Client: My target is an ISLre2 family transposase from a Clostridia bacterium, possibly just one domain of it: MDFETLEVIVFRLVLPIVRHALGRILEEMDKYLAVVRDKTRYVSEEIEERVLDTLIGPIRFKRRCYRDTHTGERVHLLDEKLKIKGYQRVSGGLLKTAVSLAAAGSSYRNARDRPKDLMGEKF

My starting binder is a nanobody: EVQLVESGGGVVQPGGSLRLSCVASRITYSLKEMAWYRQTPGNQRDWLATIDSDGIQYYADSVKGRFTVSRDNAKNTVYLQMNSLRPEDTALYYCRDNENDYWGQGTLVTVSS

In silico complex, binder last:
């Protein structure tokens, strides 16, 4: 097993933990929004699960759906706060950052053989 | 899981009053933001009233002034006092824990002359 293989193994072990933590953070934000909302305008209906494609993979979380009594339409206040639309996908910049980070891990290993080529570069 | 059990429904004449109760089944459960809804056949559930964990009350315009929501945290019970009842208040009444999405099975209120 070489260092590059070890880096990939560790990265893949950590990602599910980070995805789970982000999901819990989103759910806590949703609980906060439920407490502070205008309760006569946003009437609670059900709690719905969403899977959001993100920089670190799919995130599964539950958040509340409301009836907006001013418009008559259903709304997810968390999705509105975070500006996440029904099929808004993760931006290319976030995906490029994840790929750059993985590539930087490989490049750091190769930099030990040619350090000046990679020293001080932004990943 | 927590069970919410509504009671106090029945038949009453127009202008009458009823008090509904909603009791949570577990001693370790603490009431959260609780709400009352009602439903008539073929229609969506209508929100009526909400009482938050601080005891602040919120009402739909259709029942404001006639209905009062209250809570007794020591008994894990939420109440809906319904006054000046009208035939249009005839419905199945539900209690809900808005934080955990627990629903009761409902209690029927019939207002008829």
């Amino acid at each position: 097993m070489d260092f590059e293989t070890l880096e990939v193994i560790v990265f893949r072990l950590v990602l599910p933990i980070v995805r789970h933590a982000l999901g819990r953070i989103l759910e806590e934000m949703d609980k906060y929004l439920a407490v502070v909302r205008d309760k006569t305008r946003y009437v609670s209906e059900e709690i719905e699960e969403r899977v959001l494609d993100t920089l670190i993979g799919p995130i599964r979380f539950k958040r509340r759906c409301y009836r907006d009594t001013h418009t008559g339409e259903r709304v997810h206040l968390l999705d509105e706060k975070l500006k996440i639309k029904g099929y808004q996908r993760v931006s290319g910049g976030l995906l490029k950052t994840a790929v750059s980070l993985a590539a930087a891990g490989s490049s750091y290993r190769n930099a030990r053989d040619r350090p000046k080529d990679l020293m001080g570069e932004k990943f | 899981e927590v069970q919410l059990v509504e009671s106090g429904g029945g038949v009453v004449q127009p202008g009458g009053s009823l008090r509904l109760s909603c009791v949570a089944s577990r001693i370790t459960y603490s009431l959260k933001e609780m709400a009352w809804y009602r439903q008539t056949p073929g229609n969506q559930r209508d929100w009526l009233a909400t009482i938050d964990s601080d005891g602040i009350q919120y009402y739909a315009d259709s029942v404001k002034g006639r209905f009062t929501v209250s809570r007794d945290n020591a008994k894990n019970t939420v109440y809906l006092q319904m006054n000046s009842l009208r035939p249009e208040d005839t419905a199945l009444y539900y209690c809900r824990d808005n934080e955990n999405d627990y629903w009761g099975q409902g209690t029927l209120v019939t207002v008829s002359s």

How does it sit?

Consultant: Mainly along a target strand and the loop before it. Numbering each chain sequentially, binder Y37 and R96 hydrogen-bond to the strand's backbone at S44 and, for R96, E45. Also in CDR3, N98 rests on target S44, D101 lies against target I47, and E99's backbone hydrogen-bonds to target R64. At the loop, E33 of CDR1 forms a salt bridge with target R37, Y58 of CDR2 covers target K39 and T40, and framework W47 meets target T40 and V43. All structures and binding effects here are computed rather than measured, and may be mistaken.

Client: Each step starts from the parent, the best design so far. Does binding get worse or better with D52->S + Y58->V + Y59->H + N98->R?

Consultant: Much worse, most likely. In the parent, Y58 and N98 lie against the target, while D52 and Y59 only graze it. The variant has no reliable pose. Valine may cover the loop poorly, or arginine may crowd target S44, but the replacements can't be separated.

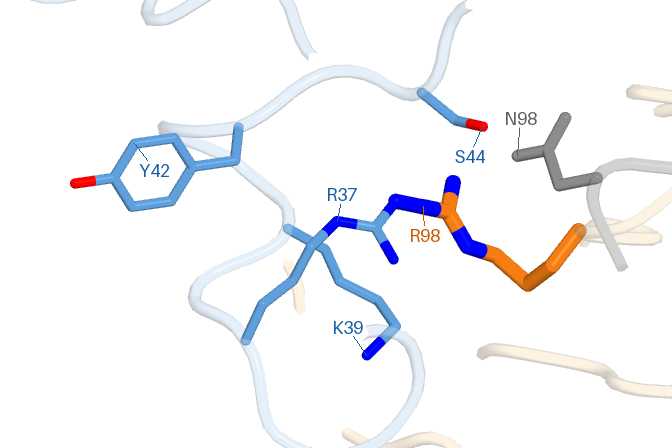
N98->R, with the old side chain gray, the new one orange, and target R37, K39, Y42 and S44 blue. These views use one predicted model apiece and draw its polar contacts as dashes; the text follows the consensus of the predictions, so the two can differ.

Client: Any binding penalty from R96->V?

Consultant: Yes, a large predicted penalty. Arginine reaches target S44 and E45 and donates hydrogen bonds to both. Valine's short, nonpolar side chain can donate none, which probably explains why no convincing pose remains.

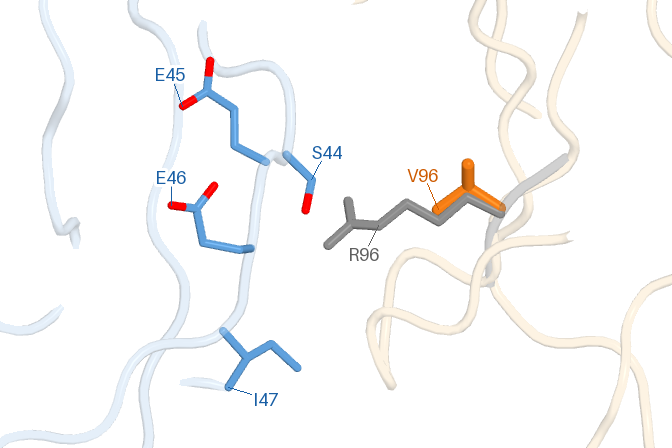
Overlay of R96->V by target S44 and E45.

Client: Is E33->L + D52->N + N98->L + E99->K predicted to improve on the parent?

Consultant: No, it's a long way backward, with no dependable pose. Leucine can't keep E33's salt bridge to target R37, and lysine brings positive charge near target R64. Either could contribute.

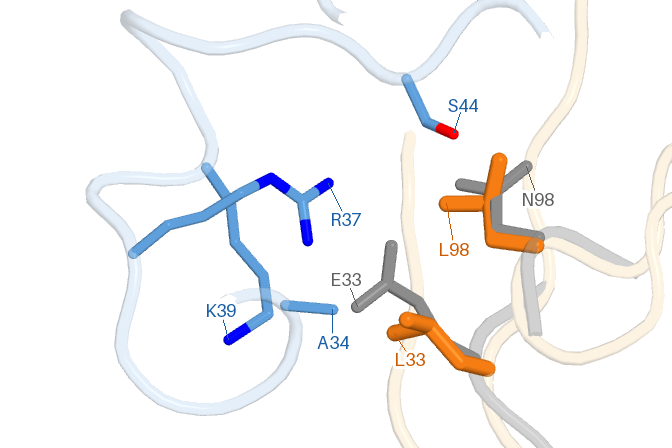
Overlay of N98->L and E33->L with target R37, K39 and S44.

Client: Does D52->N + Y58->D + N98->G + D101->P bind more tightly than the parent?

Consultant: No, less tightly, by prediction. The ring covering target K39 and T40 is gone, while glycine and proline may reshape CDR3 where it meets target S44 and I47. The new contacts are uncertain.

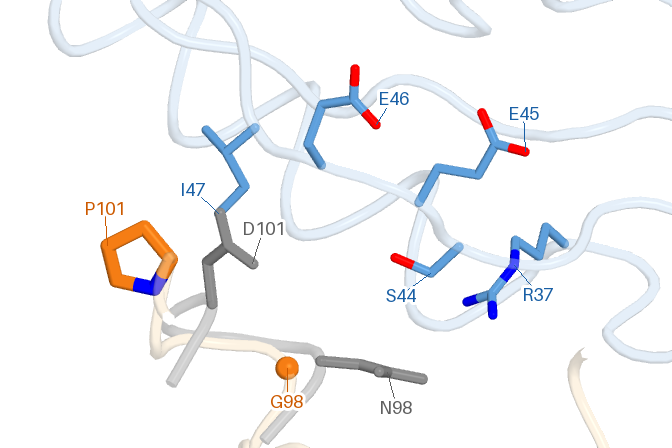
Overlay of N98->G and D101->P along target S44 to I47.

Client: Tag Y58->N + Y59->D + R96->K + D101->R as better, worse or tie.

Consultant: Worse, by a wide computed margin, and without a trustworthy pose. Lysine keeps R96's charge but lacks the branched tip suited to bonding both target S44 and E45. Losing Y58's ring may add to the damage.

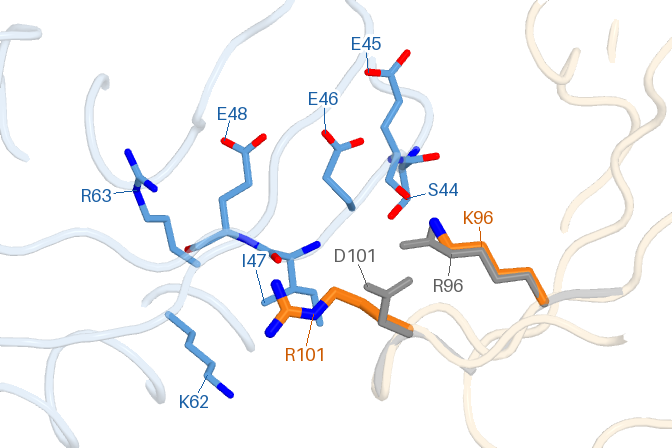
Overlay of R96->K and D101->R near target S44, E45, I47 and R63.

Client: After L31->I + D52->N + I56->K + N98->L, does binding go down?

Consultant: Yes, it's expected to fall sharply, and the pose is unresolved. In the parent, L31 and I56 make no lasting contact and D52 only brushes target K39. That makes N98, against target S44, a suspect, though this step doesn't isolate it.

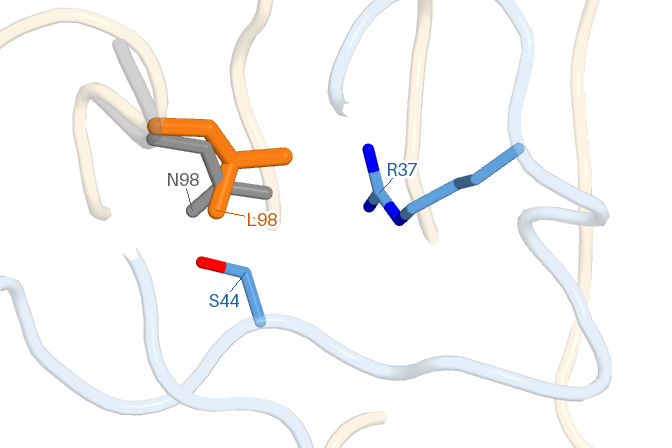
Overlay of N98->L beside target R37 and S44.

Client: Is binding worse or better with Y29->S?

Consultant: Better, most likely, so this becomes the parent. Neither tyrosine nor serine at this CDR1 position touches the target consistently, so direct contacts don't explain the gain. The smaller residue might let the loop settle differently.

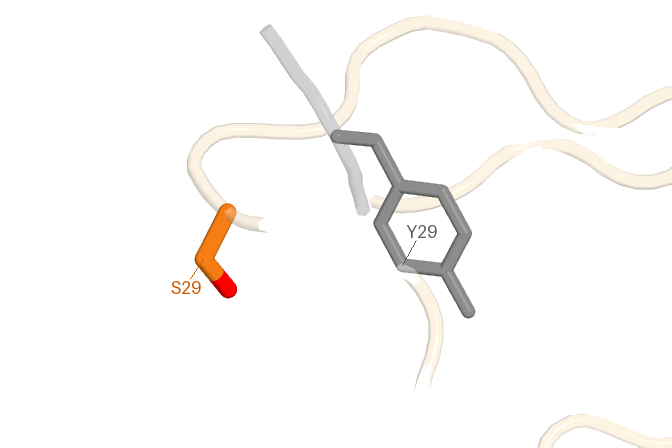
Overlay of Y29->S, with no target residue close enough to draw.

Client: Any penalty from D52->V + Y58->K + R96->K + D101->K?

Consultant: Yes, a heavy one is predicted, with no clear placement. This parent's R96 hydrogen-bonds to target S44 and E45, and its D101 to the backbone of target I47. Both are replaced, along with Y58, and the extra positive charge may suit this site's basic residues poorly.

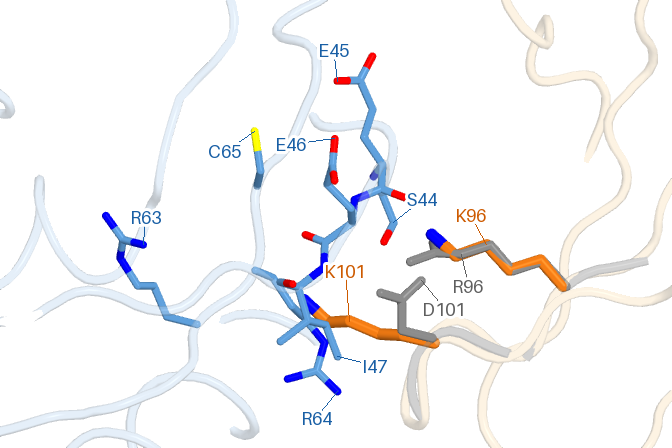
Overlay of R96->K and D101->K with target S44, E45, I47 and R64.

Client: Is E33->Y predicted to be an improvement?

Consultant: No, a major setback. Glutamate pairs with target R37 and leans on target K39. Tyrosine is neutral and bulkier, and gives no credible pose, suggesting that charge or fit matters here.

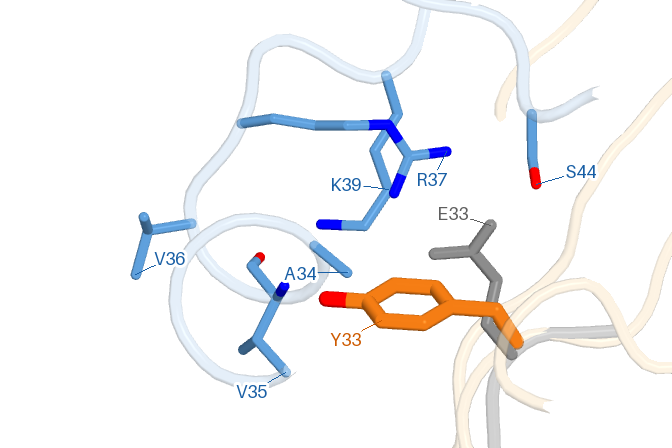
Overlay of E33->Y near target A34, R37 and K39.

Client: Does K32->G + G55->S + I56->K + E99->D bind more tightly than the parent?

Consultant: Yes, more tightly in the prediction, and all four replacements carry forward. Where E99 meets target R64 through its backbone, D99 forms a salt bridge with it; perhaps the shorter side chain positions the charge better. The other three have no stable target contact before or after, and binder E33 stops leaning on target K39. The new bridge is a plausible cause, but can't be given sole credit.

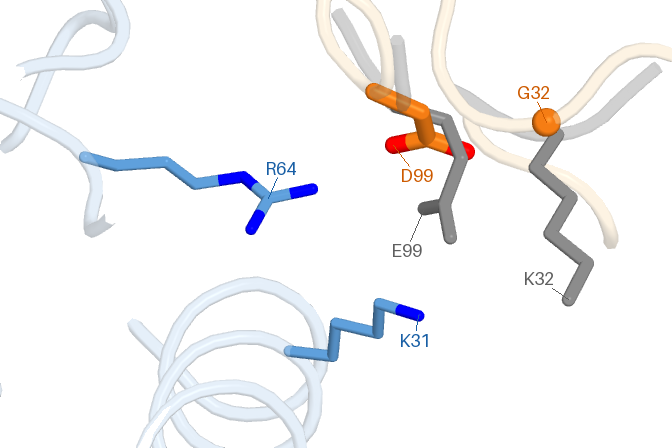
E99->D and K32->G with target K31 and R64.

Client: Better, worse or tie for E33->G?

Consultant: Far worse, as modelled, with no settled pose. Glycine removes the side chain that pairs with target R37. Since both tiny glycine and large tyrosine fare badly, the missing negative charge is the simplest explanation.

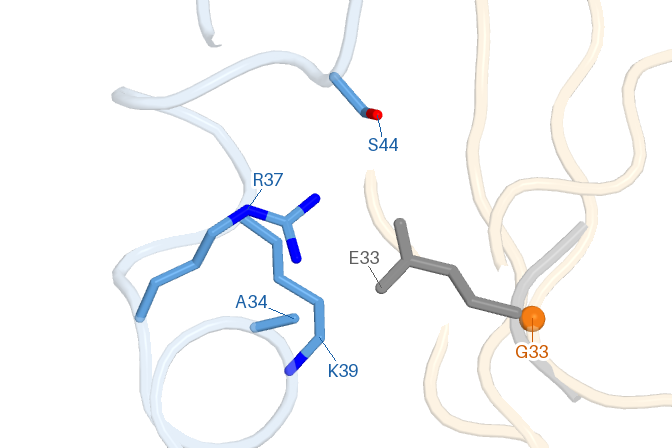
Overlay of E33->G by target R37 and K39.

Client: After Y58->N, does binding go down?

Consultant: Yes, predicted binding drops steeply. The nanobody adopts a different pose: instead of covering target K39 and T40, position 58 touches target V43 and E45 and hydrogen-bonds to the latter. That bond apparently can't make up for a broad ring lying against the loop's side chains.

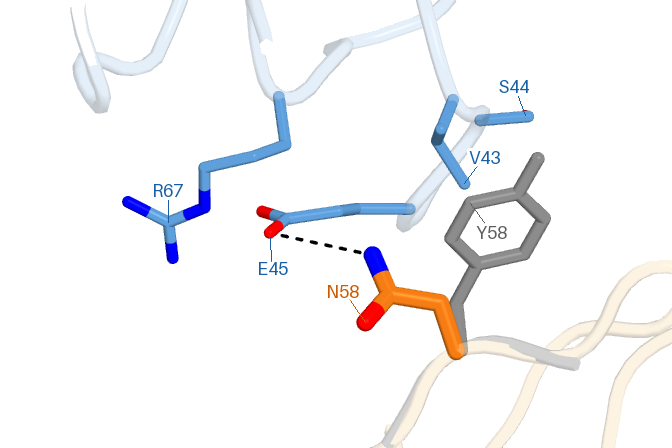
Overlay of Y58->N with target V43, S44, E45 and R67.

Client: Worse or better with E33->R + D54->K + N98->L + D99->K?

Consultant: Much worse, most likely. The acidic partners of target R37 and R64 both turn positive, so attraction could become repulsion. N98 is replaced too, while D54 has no regular contact to lose. No firm pose emerges.

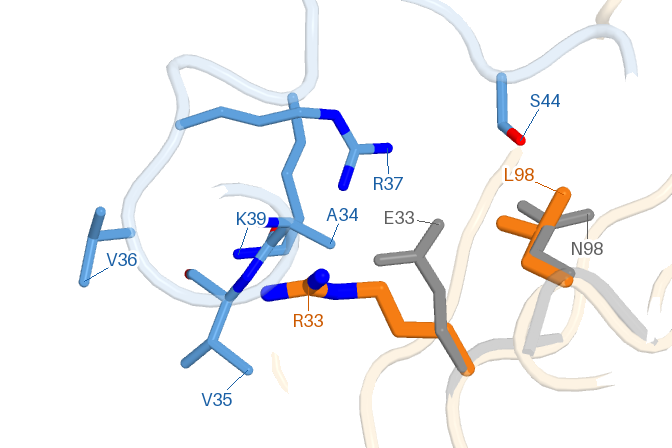
Overlay of E33->R and N98->L near target R37, K39 and S44.

Client: Does R96->Y carry a penalty?

Consultant: Yes, a severe computed one, and the placement is uncertain. Tyrosine is large and can hydrogen-bond, but its stiff ring and lone hydroxyl probably can't reproduce arginine's bonds to target S44 and E45.

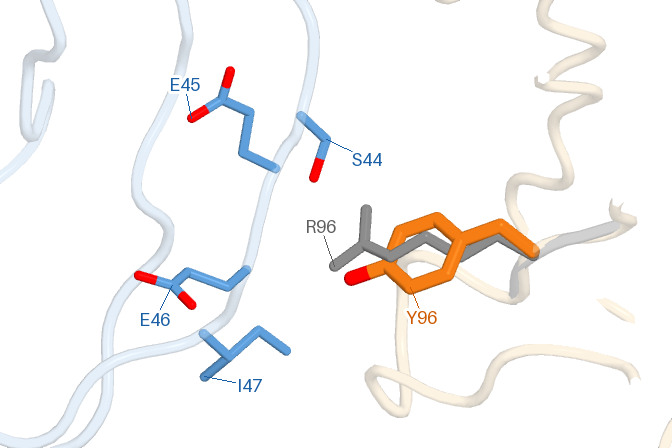
Overlay of R96->Y along target S44 to I47.

Client: Is Y59->F predicted to improve on the parent?

Consultant: No, it's roughly equal, and the parent keeps Y59. Either ring only skims target T40, so the hydroxyl seems to contribute little.

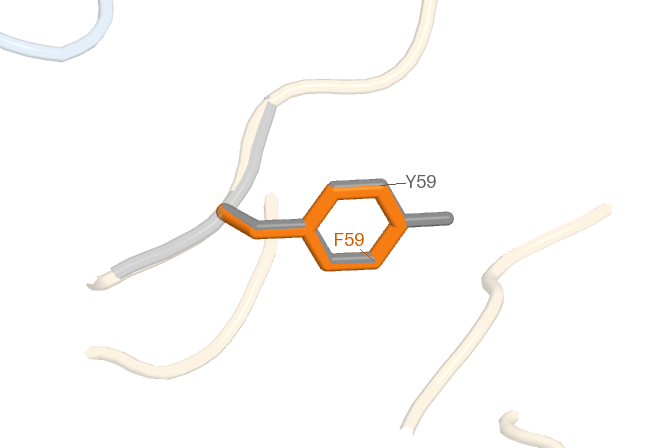
Y59->F, with no target residue near enough to show.

Client: Does Y58->L + R96->Y + N98->A + D101->N bind more tightly?

Consultant: No, far less tightly, according to the prediction. It alters the contacts with both the target loop and the strand, where the parent's D101 meets target E46 and I47, and leaves no reliable pose. R96->Y is already very costly alone, so we learn little about the others.

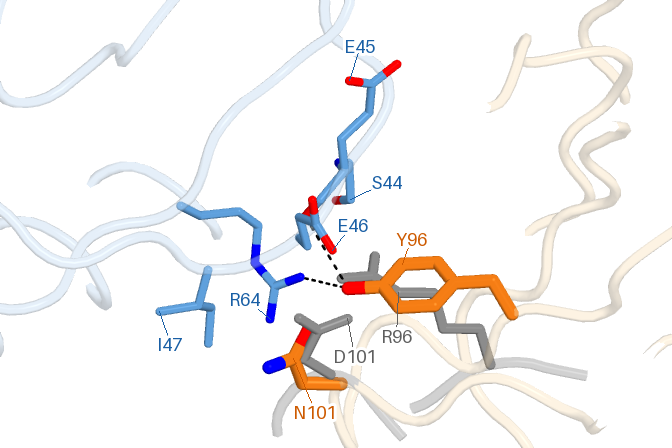
R96->Y and D101->N with target S44 to I47 and R64.

Client: How would you tag R96->P: better, worse or tie?

Consultant: Worse, with a large expected loss and no convincing pose. Proline can't supply arginine's hydrogen bonds to target S44 and E45, and may also distort the base of CDR3.

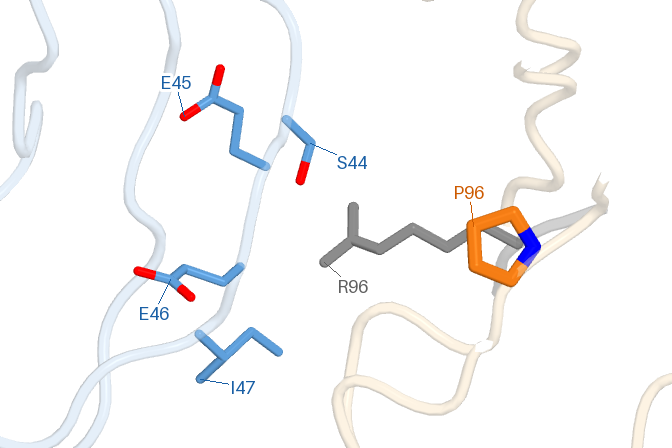
Overlay of R96->P beside target S44 and E45.

Client: Does binding fall after S29->Y + D54->E + N98->L + D99->K?

Consultant: Yes, it's predicted to fall a long way. This undoes the helpful Y29->S, replaces N98 at target S44, and swaps the acid paired with target R64 for a like charge. With the pose unresolved, the blame can't be divided.

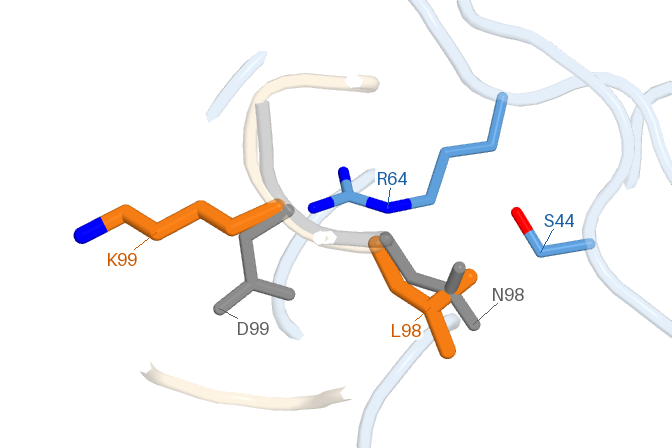
Overlay of N98->L and D99->K with target S44 and R64.

Client: Does binding get worse or better with N98->L alone?

Consultant: Much worse, most likely. Asparagine rests on target S44, whereas leucine sits on target I47, its backbone hydrogen-bonding to target R64, and the pose shifts. Binder Y37's bond moves from target S44 to E45, binder W47 trades target T40 for E45, binder Y58 leaves target K39, and binder E33 gains a salt bridge to target R64. A nonpolar side chain may fit poorly beside the serine, and the new contacts don't appear to compensate. That could also contribute to the earlier losses involving N98->L.

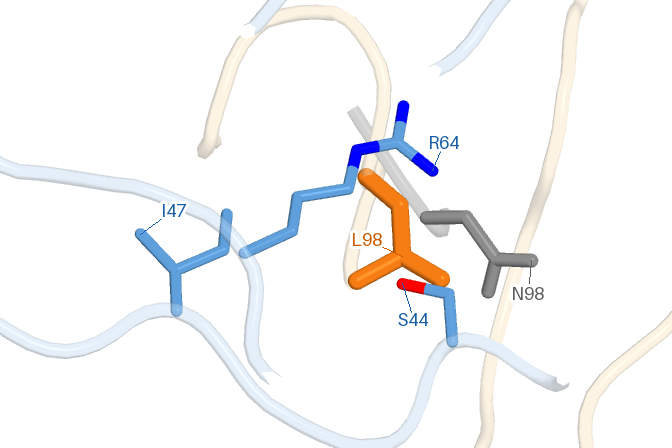
N98->L with target S44, I47 and R64.

Client: Which design comes out best overall?

Consultant: The one carrying Y29->S + K32->G + G55->S + I56->K + E99->D. It's predicted to bind far better than the start, with moderate confidence in the modelled interface.

Its sequence is: EVQLVESGGGVVQPGGSLRLSCVASRITSSLGEMAWYRQTPGNQRDWLATIDSDSKQYYADSVKGRFTVSRDNAKNTVYLQMNSLRPEDTALYYCRDNDNDYWGQGTLVTVSS

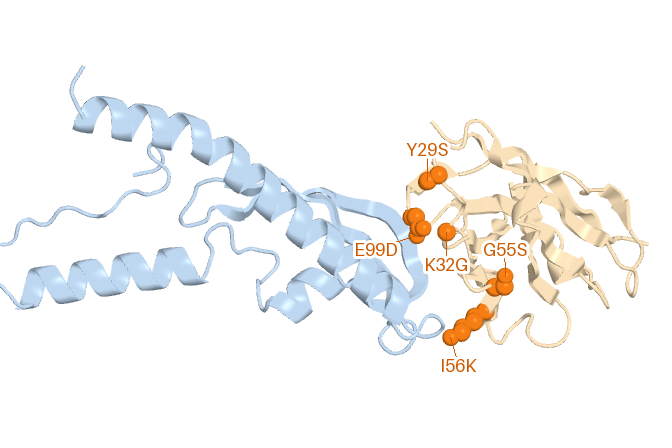
The whole final complex, with the target pale blue, the binder pale orange, and side chains that differ from the start as orange spheres.

Client: So what does this target want from a binder?

Consultant: The predictions favor acids facing its arginines: glutamate at binder position 33 for target R37, and aspartate at 99 for target R64, though the aspartate's benefit appears only alongside other replacements. They favor arginine at 96 to hydrogen-bond with target S44 and E45, small, polar asparagine at 98 against target S44, and tyrosine's ring at 58 over target K39 and T40. Binder Y37, W47 and D101 complete the interface, although the first two are never varied and D101 never alone. Away from the main contacts, serine is preferred to tyrosine at 29, and 59 accepts tyrosine or phenylalanine.

They disfavor removing the negative charge at 33, substituting valine, tyrosine or proline at 96, shrinking 58 to asparagine, and putting leucine at 98. Lysine at 96 and positive charges facing the target's arginines also look unpromising, though that evidence comes only from combined replacements.